# Minibinder mutations against a DksA/TraR zinc finger protein

The target was a zinc finger DksA/TraR C4-type domain-containing protein from Acidimicrobiia.

Target sequence: MSALTVAKHRSNLEKLRAETEEGITALEVSYDELDPEEVASDVGAGEDEGGSEGDLTRFERDRIRARIGEERAFLELIDAAMERTKTKKWKNCTRCGEPIGDARLEALPATDLCVTCKANRGAW

Starting binder: MLKLLRREKETAVDLILGNLSEEIRKEYKKKIKKYVKKLEDEDLSEREKRLFEEIKELVKKAN

Predicted structure:
């Protein structure tokens, strides 16, 4: 049973961050591949009727943009966890102060809550 | 989809590692089983597939 060191925890966070950024890059590529010029042209300034191909493309671009936003929010959580590694309390639940647990921190590097506080989050 | 999969990974981890009441444990098992079933037929990206496999492995351990 190996204790989780701050060095290993920071490495885990860096890896998670890199994976998340890679995912954002892939989503940005997908977003750019849905051509807004083609969407505007297909709508034909509203002259053609029905559920145009342009409407479906705009919907899909909106979905990808929302997913990018979600991933950027996750990056913020990762960065907050990195900031916590600069303190002596990086293993402690930010709500109750109890240990998060090494195994839980290894599995969920960005978490700031112990299992009890996480389970009761809706009760707050 | 990744946000949902991360949430379900947290649930699965807590089933294995948490000192949960029996009521909450039962709720978590039911929630995970439902989401795994929903996702089996979904067209998932590479990152989503990797995360889904992690969740399935964790669920196996929790049983």
């Amino acid at each position: 049973m190996s204790a989780l060191t701050v060095a290993k925890h920071r490495s885990n966070l860096e890896k998670l961050r890199a994976e998340t950024e890679e995912g954002i890059t892939a989503l940005e590529v997908s977003y750019d591949e849905l051509d807004p010029e083609e969407v505007a042209s297909d709508v034909g300034a509203g002259e053609d009727e029905g559920g145009s191909e342009g409407d479906l493309t705009r919907f899909e671009r909106d979905r990808i943009r929302a997913r990018i936003g979600e991933e950027r929010a996750f990056l913020e959580l990762i960065d907050a966890a990195m900031e916590r590694t600069k303190t002596k309390k990086w293993k402690n639940c930010t709500r109750c102060g109890e240990p998060i647990g090494d195994a839980r921190l290894e599995a969920l590097p960005a978490t700031d809550l112990c299992v009890t506080c996480k389970a009761n989050r809706g009760a707050w | 989809m990744l946000k949902l999969l991360r949430r379900e990974k947290e649930t699965a981890v807590d089933l294995i590692l948490g000192n949960l009441s029996e009521e909450i444990r039962k709720e978590y098992k039911k929630k995970i089983k439902k989401y795994v079933k929903k996702l089996e037929d979904e067209d998932l990206s590479e990152r989503e597939k990797r995360l889904f496999e992690e969740i399935k492995e964790l669920v196996k351990k929790a049983n």

All structures and effects here were computed rather than measured, with each effect obtained by comparing the scores of predicted interfaces.

## Step 1: L2F

Mutating binder residue L2 to phenylalanine was predicted to be severely damaging. The leucine had rested against target E71, whereas the mutant could not be placed reliably on the target. The ring may have been too bulky in this setting, but there were no dependable contacts to check. The starting design remained the running best.

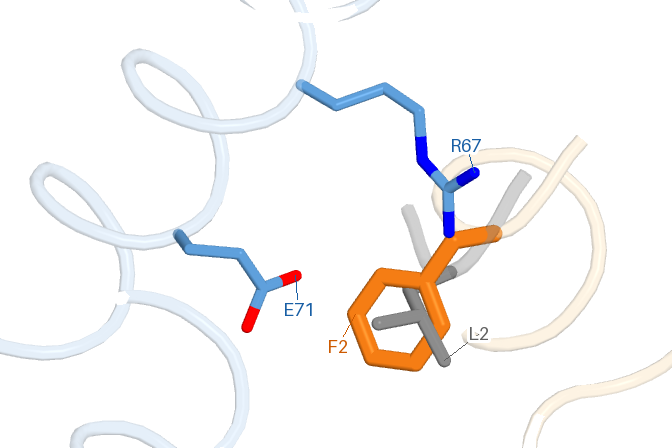
L2F near target R67 and E71, with the old side chain in gray, the new one in orange and target residues in blue. The close-ups each come from a single predicted structure, whose polar contacts are dashed; the description keeps to bonds found in a majority of the models.

## Step 2: R7A, E8V, E10A and K31R

Together, these mutations were predicted to boost binding greatly. Binder positions 7, 8 and 31 had made no stable contact, and now A7, V8 and R31 all lay against target W124. A10 kept the contact that E10 had made with target L108. Elsewhere, binder Y35 reached W124 and binder L20 met target V115.

Replacing long, charged side chains on helix 1 with small nonpolar ones plausibly made room for the tryptophan and let the surfaces close, though this step could not divide the credit. All four mutations were carried forward in the new running best.

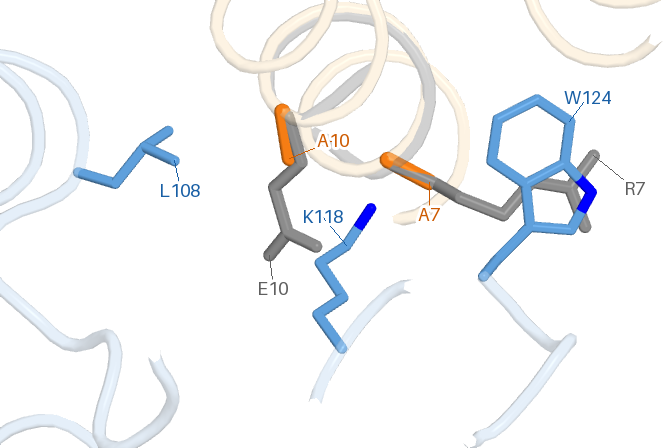
E10A and R7A, shown with target L108, K118 and W124.

## Step 3: R31K

Restoring lysine at position 31 in helix 2 was predicted to be tolerated, with little change either way. K31 lay against target W124 as R31 had, and binder L4 also touched that residue. Both basic side chains have a hydrocarbon stem suited to an aromatic face, so K31R was probably not the main source of the previous gain. The running best kept R31.

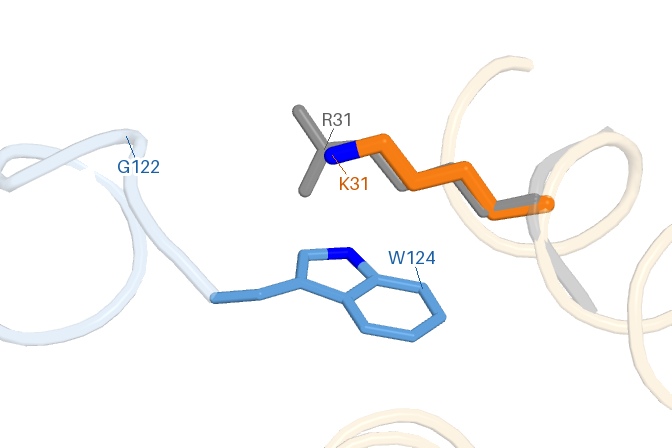
R31K beside target G122 and W124.

## Step 4: L2I, K3I, R6Y and D14E

The predicted effect of these helix 1 mutations was strongly negative. I2 touched target E70 and E71, and I3 stayed on E70. Y6 kept the contact with target F74 but lost the arginine's salt bridge to E71. E14 lay against target V115 and K118 without the aspartate's salt bridge to R104.

The binder shifted, L17 left target A103, and the backbone of binder M1 formed a hydrogen bond with E70. The broken charge pairs were a likely cost, but no single mutation could be blamed, and none was kept.

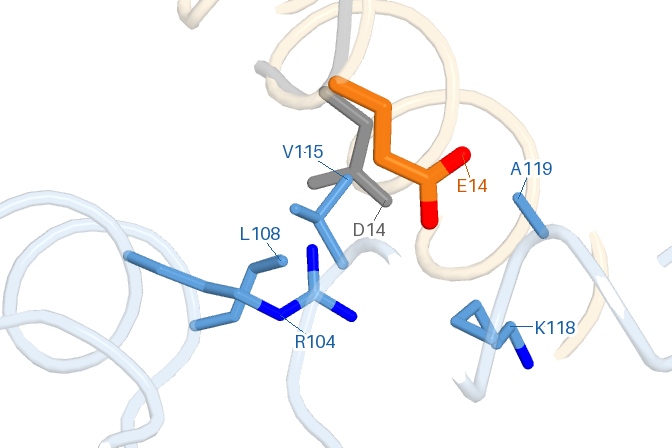
D14E among target R104, L108, V115, K118 and A119.

## Step 5: I24D

I24D, in helix 2, was predicted to diminish binding sharply. The isoleucine had covered target A119, which the aspartate only grazed, and binder L20 lost its contact with target V115. A short, charged side chain is a poor partner for an alanine methyl group, and it probably loosened this nonpolar patch. I24 was retained.

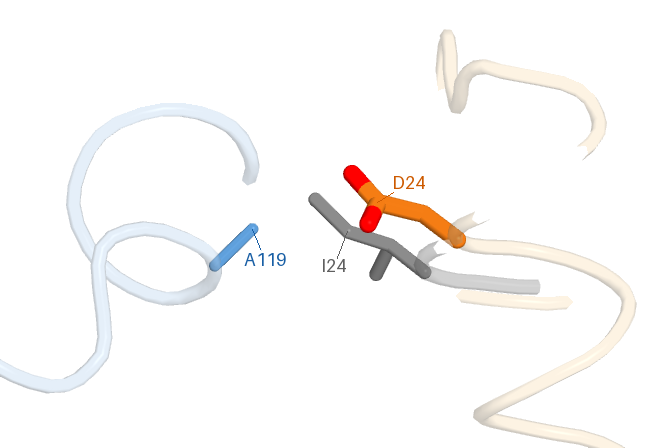
I24D next to target A119.

## Step 6: A7I

A7I was about level with the running best by the score. I7 took over the alanine's contact with target W124, while neighbouring binder V8 lost its own. Position 7 apparently had room for a larger nonpolar group but gained nothing from it, so alanine stayed.

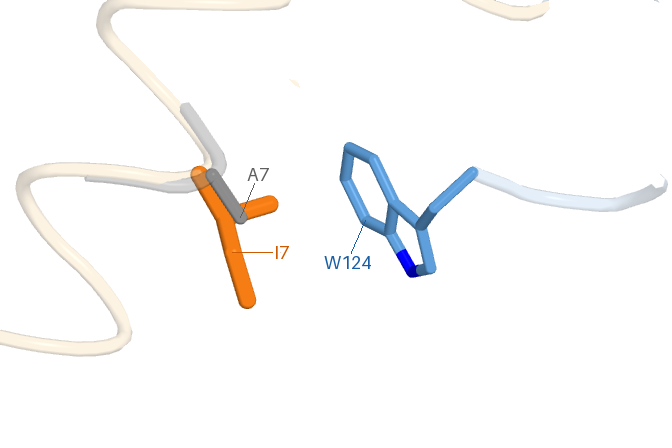
A7I with target W124.

## Step 7: L2F

On the background established in step 2, L2F was predicted to be advantageous. F2 rested against target E71 as the leucine had. Binder R47, in helix 3, gained a salt bridge with target E22, while V8 came away from W124.

The ring may have covered the glutamate's hydrocarbon portion better, although the contacts did not settle this. The same mutation had been severely damaging in step 1, so its predicted value depended on the rest of the sequence. F2 joined the running best.

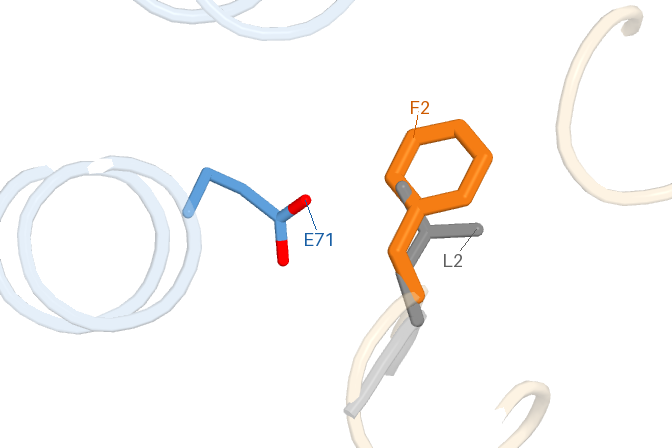
L2F against target E71.

## Step 8: F2Y, A7V, K9L and R47L

This combination was far inferior by the score. No reliable complex emerged, leaving only the old contacts as a guide. F2 had touched target E71, and A7 target W124. K9 had hydrogen-bonded to the backbone of target A107 while lying along L108, and R47 had paired with target E22.

Leucine side chains can supply neither polar interaction, which made K9L and R47L plausible suspects. The mutations were not tested separately, and all were discarded.

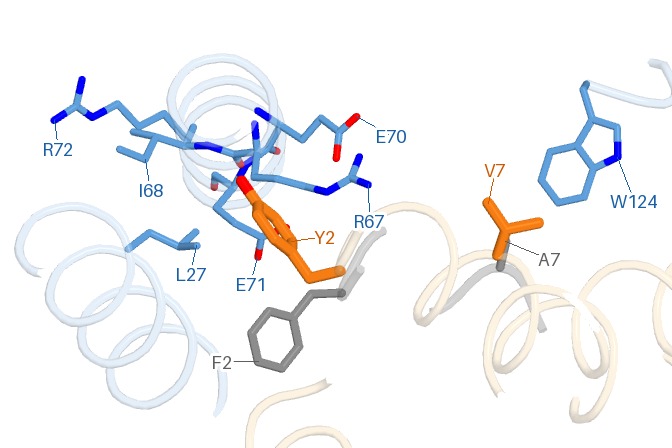
F2Y and A7V laid onto the earlier design's pose, with target L27, R67, I68, E70, E71, R72 and W124.

## Step 9: A10E

Returning position 10 to glutamate was predicted to diminish binding. E10 kept the contact with target L108 and added salt bridges to target R104 and K118, while the binder's N-terminus gained contacts with target R67 and E70. However, binder K9 lost its hydrogen bond to A107, L20 left V115, and I24 left A119.

The longer side chain seemed to secure local charge pairs at the expense of the wider fit. This reversal suggested that E10A had contributed to the gain in step 2, and A10 was kept.

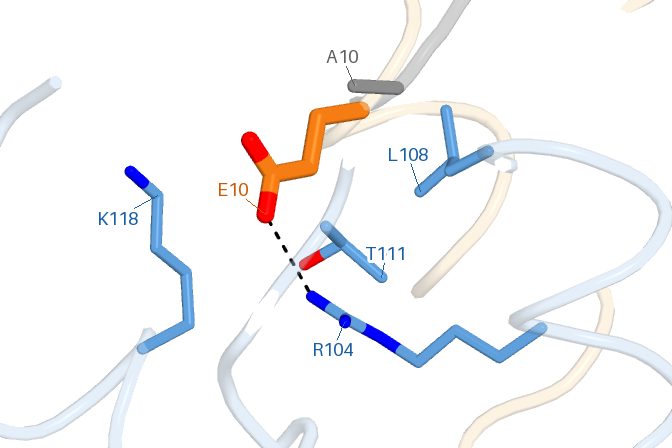
A10E among target R104, L108, T111 and K118.

## Step 10: R6T, L17F, E27H and R47Y

These mutations were predicted to be highly damaging as a group, and the binder's placement became uncertain. R6 and R47 had formed salt bridges with target E71 and E22, respectively, which neither threonine nor tyrosine could reproduce. L17 had fitted against target A103 and R104, where a ring may have been crowded. Binder E27 had had no lasting contact. The individual effects remained unknown, and the running best stood.

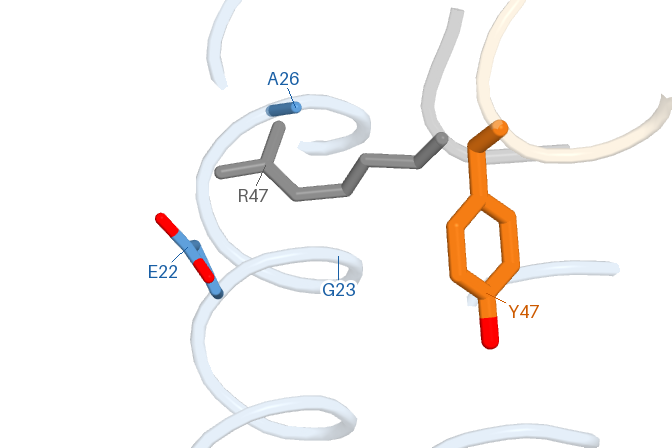
R47Y near target E22, G23 and A26.

## Step 11: K3R, I24M, Y28V and E42K

The predicted effect of this set was markedly negative. R3 preserved the lysine's contact with target E70, but the other new side chains had no stable partners. M24 lost target A119, V28 lost the tyrosine's faint contacts with target K118 and A119, and K42 replaced a loop glutamate that had paired with target R63. That charge reversal may have turned attraction into repulsion.

The binder moved, losing the K9 hydrogen bond and the R47 salt bridge. New contacts from binder T11, N19 and E48 to target W124, V115 and R67, respectively, did not compensate. The set was dropped.

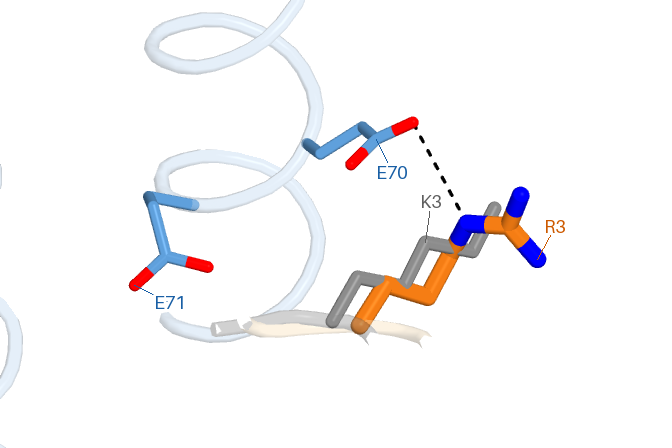
K3R beside target E70 and E71.

## Step 12: R6H

R6H alone was predicted to diminish binding substantially. Histidine still touched target F74, but the salt bridge to target E71 disappeared. Binder M1 and F2 formed backbone hydrogen bonds with target E70, while K9, L20 and I24 lost their interactions with A107, V115 and A119.

Histidine is shorter than arginine and mostly neutral. Like the tyrosine in step 4, it kept the packing without the charge pair, suggesting that position 6 needed both reach and positive charge. R6 stayed.

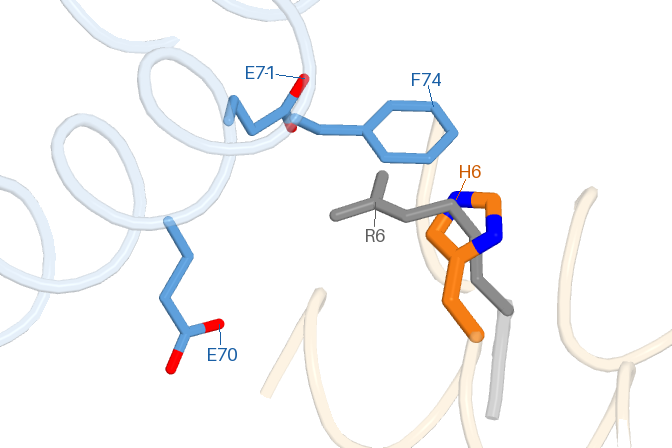
R6H with target E70, E71 and F74.

## Step 13: R31M

The predicted effect of R31M was essentially neutral. In the running best, R31 lay against target A123 and hydrogen-bonded to its backbone. Methionine gave up that bond but touched both A123 and W124. Together with R31K, this suggested that a long, flexible side chain sufficed here, charged or not. R31 was left in place.

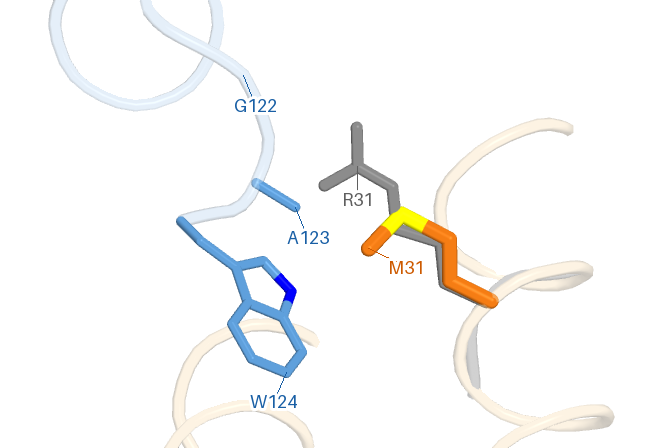
R31M alongside target G122, A123 and W124.

## Step 14: D14A, L17W, E27Q and E42D

This variant was predicted to be much inferior to the running best, and it had no trustworthy binding position. D14A removed the carboxylate that had paired with target R104, and L17W put a very large ring where leucine had met target A103 and R104. E42D shortened the partner of target R63, while E27Q changed a residue without a stable contact. The first two looked the most disruptive chemically, but neither was isolated. Nothing was carried forward.

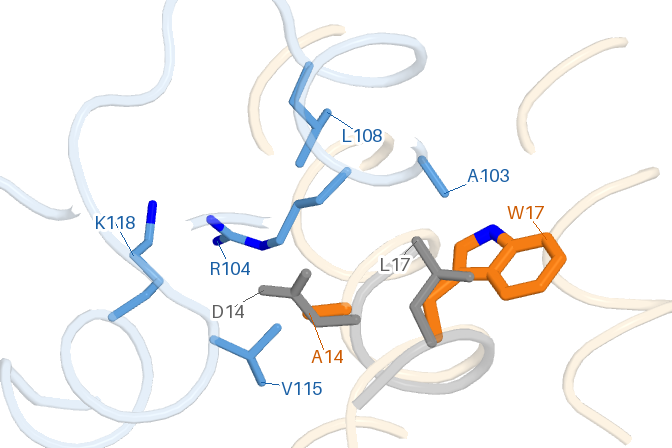
L17W and D14A laid onto the earlier design's pose, with target A103, R104, L108, V115 and K118.

## Step 15: M1E, R6M, K9F and R31D

These mutations were predicted to be very damaging, again without a dependable complex. M1 had only brushed target R67. R6, K9 and R31 had made polar interactions with target E71 and the backbones of A107 and A123, respectively, and none of their replacements could donate a side-chain hydrogen bond. Step 12 made the loss of R6 a reasonable suspect, though the others may have contributed. The running best was unchanged.

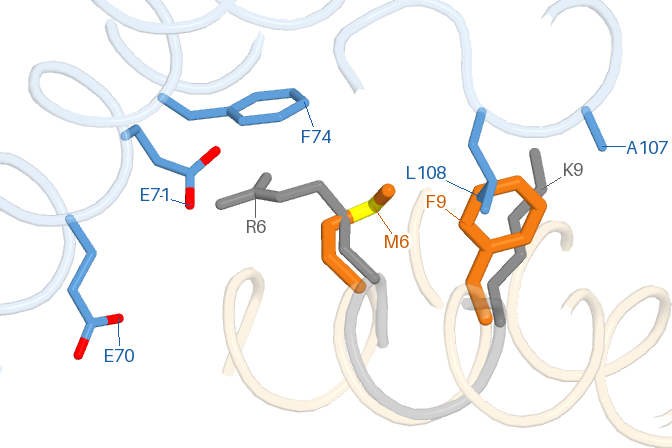
K9F and R6M laid onto the earlier design's pose, with target E70, E71, F74, A107 and L108.

## Step 16: M1I

M1I was far inferior by the score. Methionine had made only a glancing contact with target R67, whereas the backbone of I1 hydrogen-bonded to target E70. Binder E48 gained a salt bridge with R67, and K9 lost its bond to target A107. These changes did not readily explain so large a penalty, and M1 was retained.

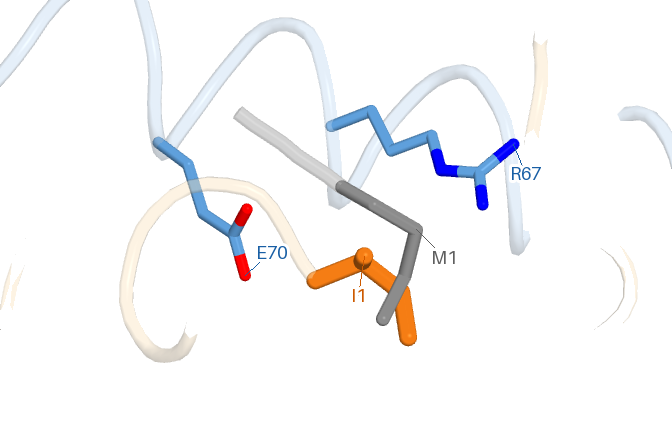
M1I near target R67 and E70.

## Step 17: D14Y

On its own, D14Y was predicted to diminish binding severely. The aspartate had paired with target R104 and rested against V115, while the tyrosine variant could not be positioned with confidence. Lost charge and added bulk could both have mattered. Since glutamate had also missed the salt bridge in step 4, albeit alongside other mutations, this site seemed to suit a short acid. D14 stayed.

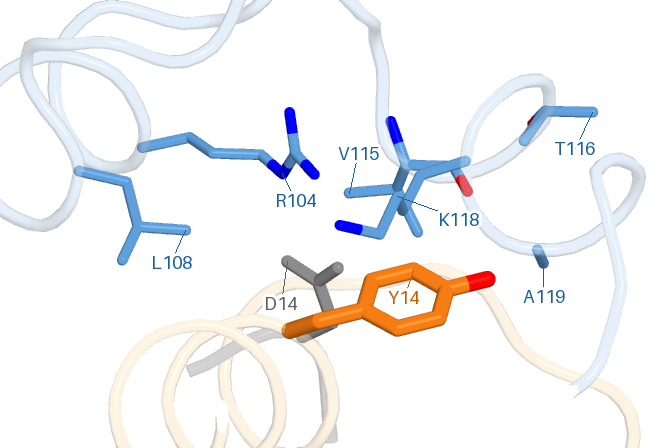
D14Y laid onto the earlier design's pose, among target R104, L108, V115, T116, K118 and A119.

## Step 18: Y35I

The predicted effect of Y35I, in helix 2, was negative. Both side chains touched target W124, so no lost partner accounted for the decline. A flat aromatic ring may simply have matched the tryptophan better than a branched aliphatic group. Y35 was kept.

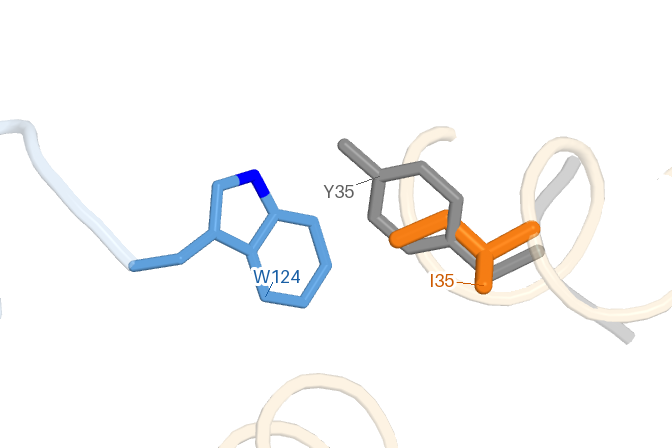
Y35I against target W124.

## The final design

The best design overall came from step 7 and carried L2F, R7A, E8V, E10A and K31R. It was far superior to the start by the score, and its interface was predicted with confidence.

Final binder: MFKLLRAVKATAVDLILGNLSEEIRKEYKKRIKKYVKKLEDEDLSEREKRLFEEIKELVKKAN

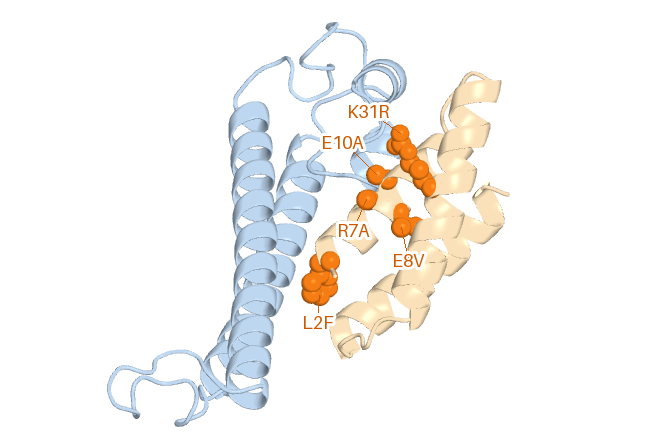
The whole final complex, with the target in pale blue, the binder in pale orange and side chains that differ from the start as orange spheres.

## What this target wants from a binder

The predictions favored an interface carried mainly by binder helix 1. Position 6 called for arginine to pair with target E71 and cover F74, and position 14 for aspartate to pair with target R104. Between them, alanine at position 10 suited target L108 better than glutamate did. K9, V13 and L17 lined the target surface from A103 to L108, and K3 met target E70, though none of these was varied alone. Phenylalanine at position 2 was favored only once the step 2 mutations were present.

Beyond that helix, the predictions favored nonpolar packing, with binder L20 on target V115, I24 on A119 and aromatic Y35 on W124. Position 7 accepted alanine or isoleucine, and position 31 accepted arginine, lysine or methionine. Binder E42 and R47 added salt bridges to target R63 and E22, whose separate worth was untested.

The changes to avoid, by these predictions, were removing the charge at binder position 6 or 14, placing an acid at 10 or 24, and substituting isoleucine at 1 or 35. New salt bridges or N-terminal hydrogen bonds did not make up for a disturbed fit elsewhere, so the predictions favored keeping the K9 hydrogen bond and the packing on target V115 and A119 intact.